Interviewer: The target is a nucleotidyltransferase family protein from Hyphomicrobiales.

Target sequence: MSKTDVMERLRQDQRDLRSRGVVSAALFGSVARGDAGPESDIDIVVRLDERRVPKGLGFFGFLDDLQQDLGRMLGRSVDVIPEPRPGSRLEREIAKDRSVVF

Starting binder: SEEELLELMRMFALMLMAMLESGDYTKEEFQKALKLYRELVKEFREKFGDPDKSLEKKFDLFAEEFYEEYIEKKEEEEQ

Every structure and binding effect here is computed, not measured.

What do the binder edits A13M and L61E do in the first trial?

Designer: A13, in helix 1, only grazes target L57 and F60; L61, in helix 3, has no steady contact. Computed binding goes up, making this the incumbent, the design that further edits build on. M13 rests against target G56 and F60, perhaps filling space alanine leaves empty. E61 makes no lasting contact, but its contribution cannot be separated.

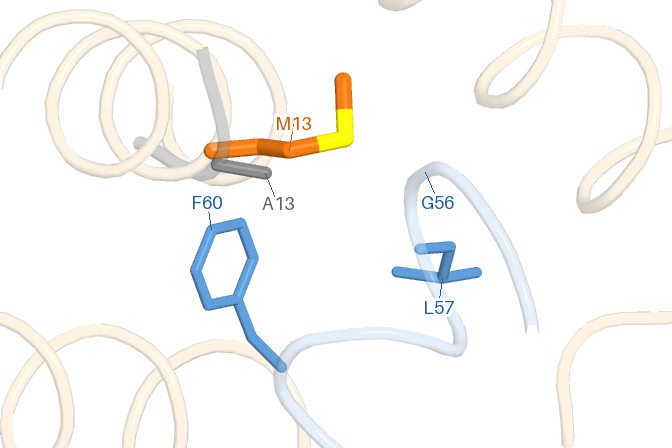
A13M beside target G56, L57 and F60, with the old side chain gray, the new one orange and target residues blue. Here and below, any dashes link polar atoms that lie close in one sampled model; a bond that most other predictions lack is treated as absent in the text.

Interviewer: What about T26E with Y37F?

Designer: Loop residue T26 has no steady partner; Y37, in helix 2, touches target F60 and hydrogen-bonds to L57's backbone. The calculation favors the pair, and both stay. E26 forms a salt bridge with target R89, while F37 lies against L57 and F60. Added charge pairing, nonpolar packing or both may outweigh the lost hydrogen bond.

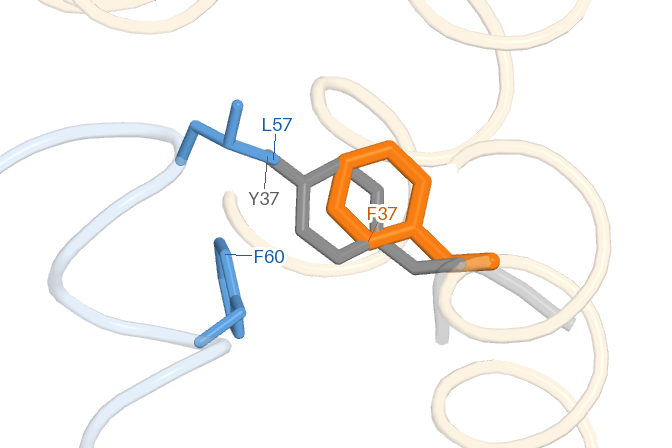
Y37F with target L57 and F60.

Interviewer: And K74Q alone?

Designer: K74, in helix 3, makes no consistent target contact. Computed binding is essentially unchanged, so the incumbent stands. Glutamine finds no partner either, which probably explains the indifference.

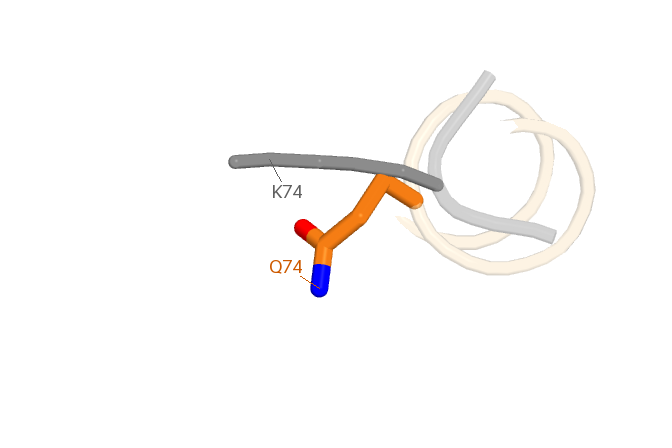
K74Q, with no target residue close enough to draw.

Interviewer: How do L20I and L34I fare?

Designer: L20, in helix 1, touches target F59, F60 and P82; L34, in helix 2, touches F60. The variant is predicted to bind more weakly and is dropped. Both isoleucines keep those partners, but binder F30 loses target F60. Branching nearer the backbone may disturb the shared packing.

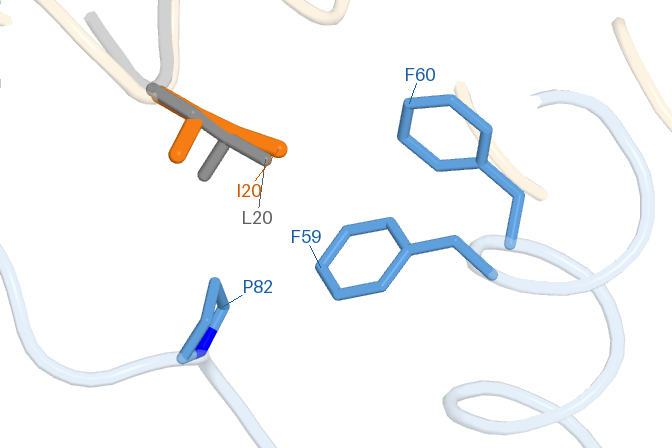
L20I with target F59, F60 and P82.

Interviewer: What happens with R45M and F59M?

Designer: Binder R45, in helix 2, brushes target L57, and binder F59, in helix 3, sits against it. Predicted affinity stays about level, and neither edit is kept. M45 has no steady contact, while M59 still meets L57, suggesting that another nonpolar side chain can serve there.

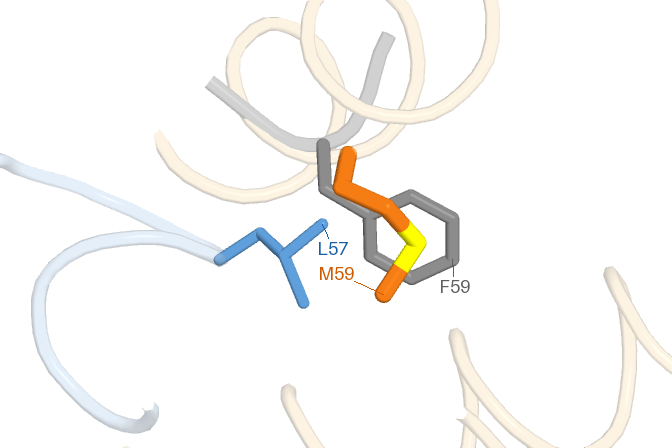
Binder edit F59M with target L57.

Interviewer: And L20F with Q31F?

Designer: L20 spans target F59, F60 and P82. Q31, in helix 2, touches target D79 and hydrogen-bonds to Q67 and V80's backbone. Computed binding falls sharply, so the incumbent remains. F20 retains only P82; F31 touches target D79, V80 and I81 but cannot make glutamine's hydrogen bonds. Either loss could matter.

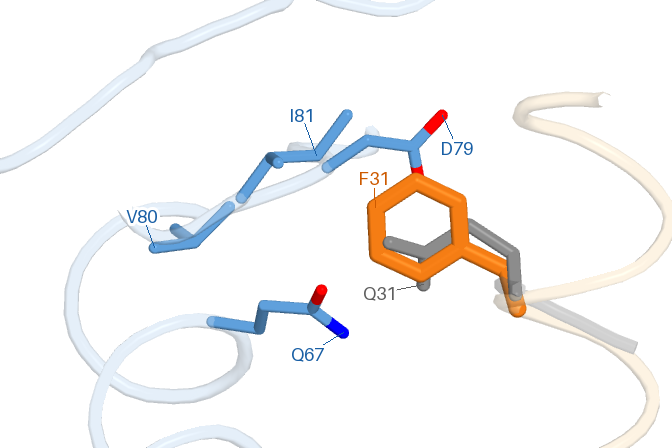
Q31F with target Q67, D79, V80 and I81.

Interviewer: What comes of F30N and R38K?

Designer: Both are in helix 2, where F30 nestles against target F60, L63 and I81, and R38 forms a salt bridge with target D64. The calculation strongly disfavors the pair, which is discarded. No reliable bound arrangement emerges, so new contacts are unknown. Losing a large nonpolar ring is a plausible cause, though lysine may contribute.

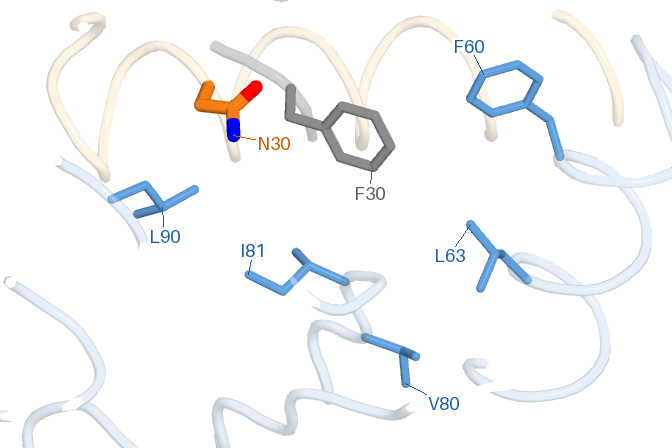
F30N with target F60, L63, V80, I81 and L90.

Interviewer: What does L16W do?

Designer: L16, in helix 1, leans on target F60. The edit is expected to reduce affinity greatly and is rejected. Tryptophan still reaches F60, but binder M17 and L20 lose it, and L20 also loses target P82. The bulky ring seems to displace its neighbors.

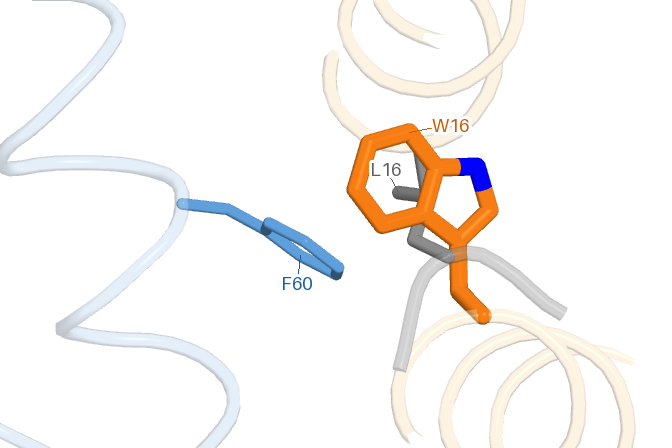
L16W with target F60.

Interviewer: How about L16M with M17L?

Designer: Both helix 1 residues touch target F60. This swap is predicted to bind more tightly and becomes the incumbent. Both still meet F60, while binder F30 loses target I81. The contacts do not explain the gain; a subtly better fit is possible.

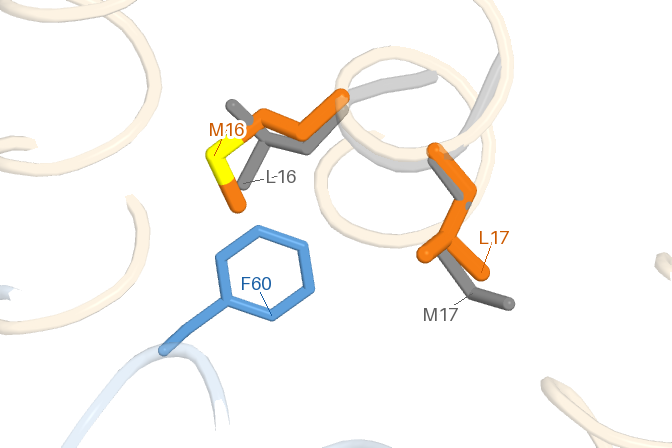
L16M and M17L with target F60.

Interviewer: And P51I?

Designer: P51 lies in a loop without a steady target partner. The edit is computed to be favorable and is carried forward. I51 reaches target L57, as binder M9 and F59 now do, while binder V41 and L55 let go. Isoleucine probably helps rearrange the nonpolar cover around that leucine.

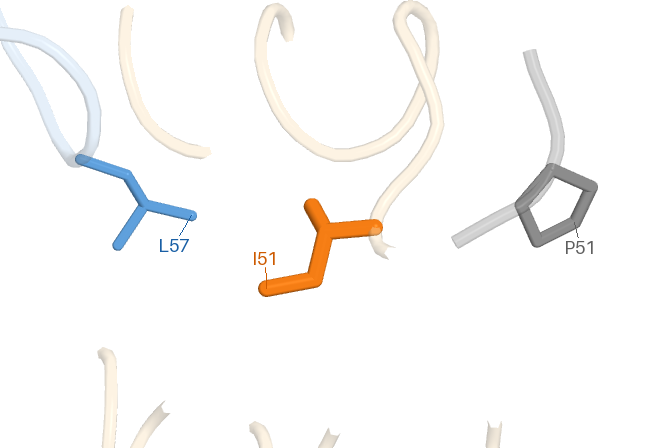
P51I with target L57, the old binder overlaid on the new pose.

Interviewer: What follows from M16R?

Designer: M16 rests on target F60. Computed binding drops steeply, so methionine stays. The variant cannot be placed on the target with confidence. Presumably a charged group is poorly tolerated in the nonpolar cluster around F60.

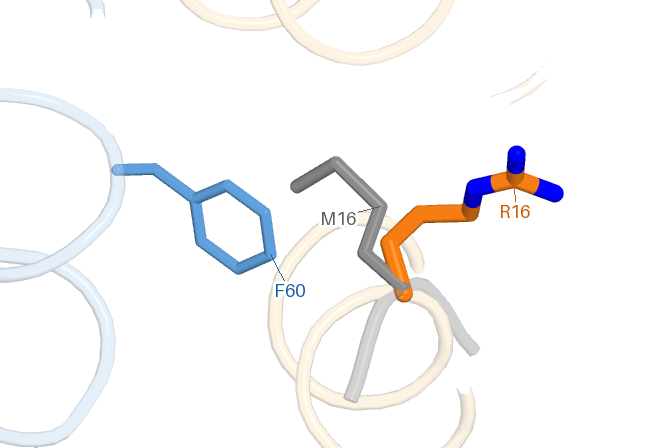
M16R with target F60.

Interviewer: What about E21V with K74Q?

Designer: E21, in helix 1, forms a salt bridge with target R85; K74 has no steady partner. The pair is computed to be unfavorable and is set aside. V21 offers R85 only a backbone hydrogen bond, and binder D60 loses its bond to target G56. Since K74Q alone is neutral in the earlier trial, the missing charge pair is the likelier cause.

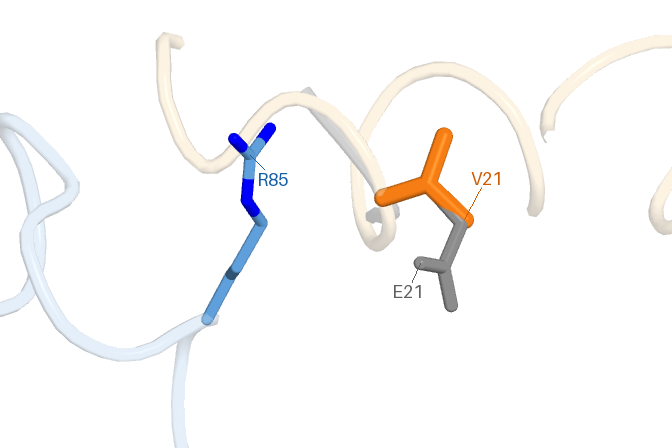
E21V with target R85.

Interviewer: And M9I with K74Q?

Designer: M9, in helix 1, contacts target L57, while K74 remains unengaged. This variant is predicted to bind far more weakly and is not kept. I9 only skims L57, Q74 grazes target R85, and binder D60 again loses its bond to target G56. Isoleucine's shorter reach is the likelier explanation, given K74Q's earlier neutrality.

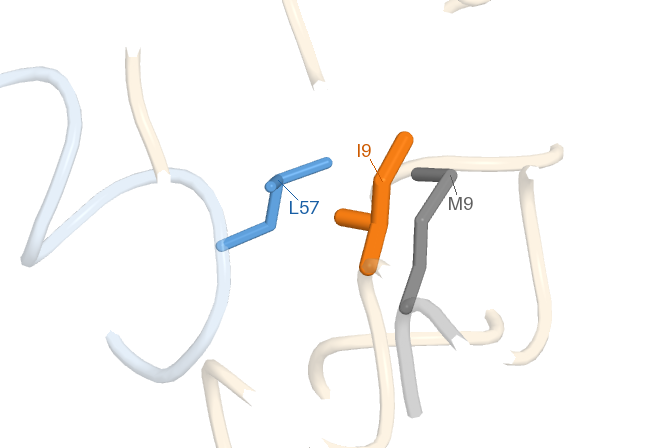
M9I with target L57.

Interviewer: How do E21D and L34R turn out?

Designer: E21 pairs with target R85, and L34 touches target F60. Computed binding goes down, leaving the incumbent in place. R34 gains a salt bridge to target D64 and hydrogen bonds to Q67 and the L63 and V80 backbones, but leaves F60. D21 has a backbone hydrogen bond to R85 instead of the salt bridge. The new polar bonds apparently fail to repay the losses.

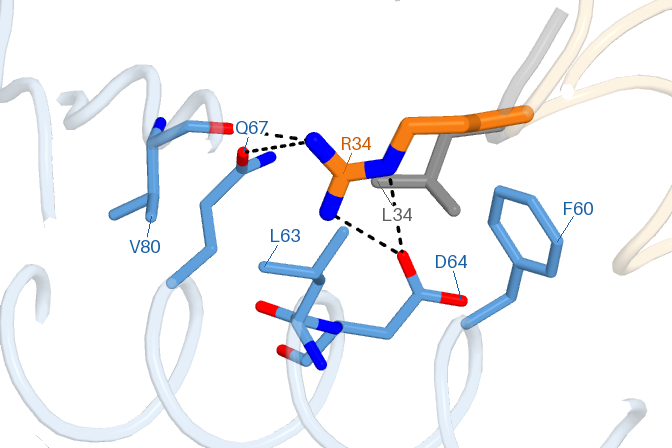
L34R with target F60, L63, D64, Q67 and V80.

Interviewer: What about L34S and E64Q?

Designer: L34 meets target F60; E64, in helix 3, lies against target K55. Together the edits are expected to reduce affinity substantially, and both are dropped. S34 has no steady contact, Q64 scarcely reaches K55, and binder Q31 loses its bond to target Q67. Serine may leave a gap beside F60, though neither edit is tested alone.

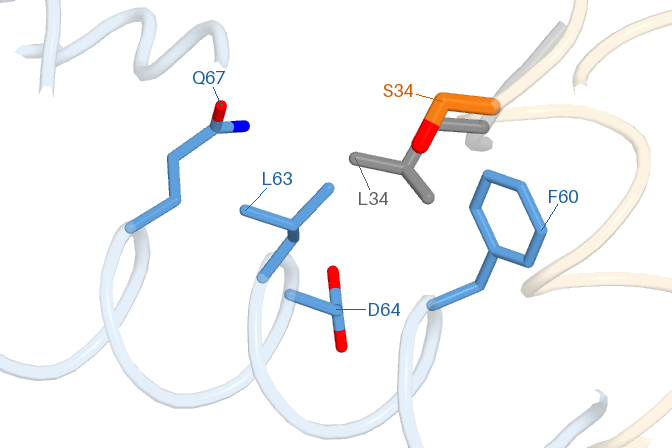
L34S with target F60, L63, D64 and Q67.

Interviewer: And M16L with D24E?

Designer: M16 touches target F60, and loop residue D24 forms a salt bridge with target R89. The calculation disfavors this pair, so the incumbent holds. Both replacements keep those partners, but binder Y25 and E26 lose their bonds to R89, and binder F30 loses F60. The longer acid may unsettle the loop, or leucine may alter the packing.

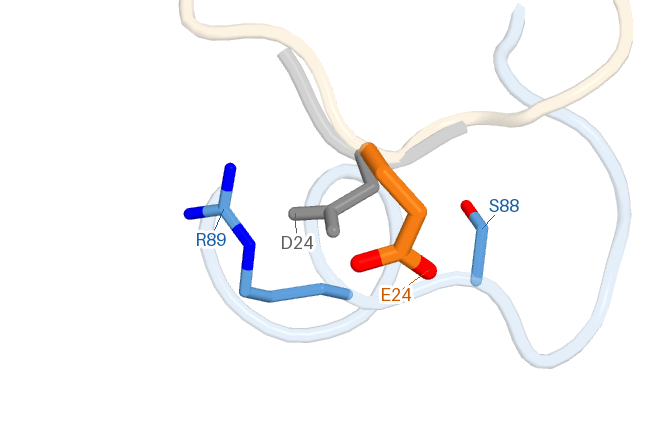
D24E with target S88 and R89.

Interviewer: What do L20N and Q31V do?

Designer: L20 covers target F59, F60 and P82, while Q31 touches target D79 and bonds to Q67 and V80. Predicted binding weakens, and neither edit is adopted. N20 retains only P82, and V31 only D79. Lost nonpolar packing, lost hydrogen bonds or both are probably responsible.

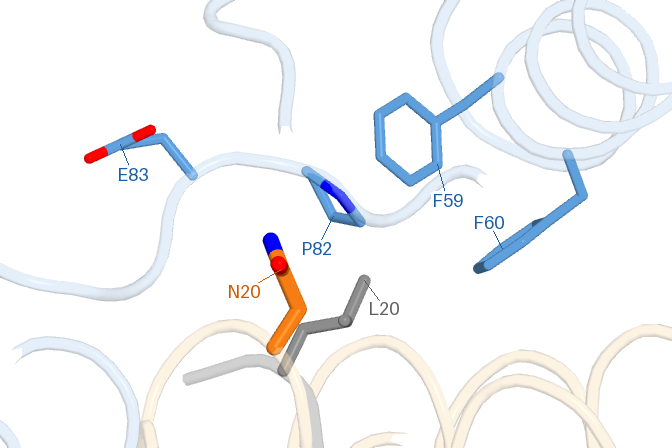
L20N with target F59, F60, P82 and E83.

Interviewer: Which design is best overall?

Designer: The incumbent carrying A13M, L16M, M17L, T26E, Y37F, P51I and L61E, which is predicted to bind far more tightly than the start.

Final binder: SEEELLELMRMFMLMMLAMLESGDYEKEEFQKALKLFRELVKEFREKFGDIDKSLEKKFDEFAEEFYEEYIEKKEEEEQ

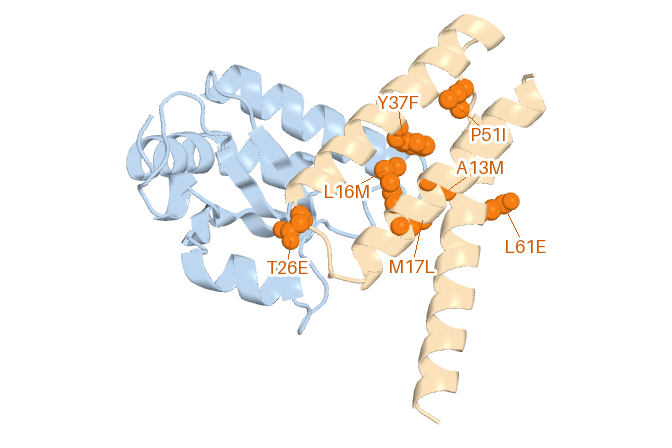
The final complex, target pale blue and binder pale orange, with side chains that differ from the start as orange spheres.

Interviewer: What does this target want from a binder?

Designer: The predictions favor a fitted nonpolar surface around target F60 and L57. Binder M13, M16, L17, L20, F30, L34 and F37 surround the former, while binder M9, F37, I51 and F59 cover the latter.

Around that patch, the favored design pairs charges: binder E21 with target R85, binder D24 and E26 with target R89, binder K27 with target D43 and D79, and binder R38 with target D64. Binder Q31 supplies hydrogen bonds to target Q67 and V80's backbone.

The predictions argue against great bulk or positive charge at binder position 16. With less certainty, because the edits come in pairs, they also discourage shortening M9, putting polar residues at 20, 30 or 34, and giving up E21's salt bridge or Q31's hydrogen bonds.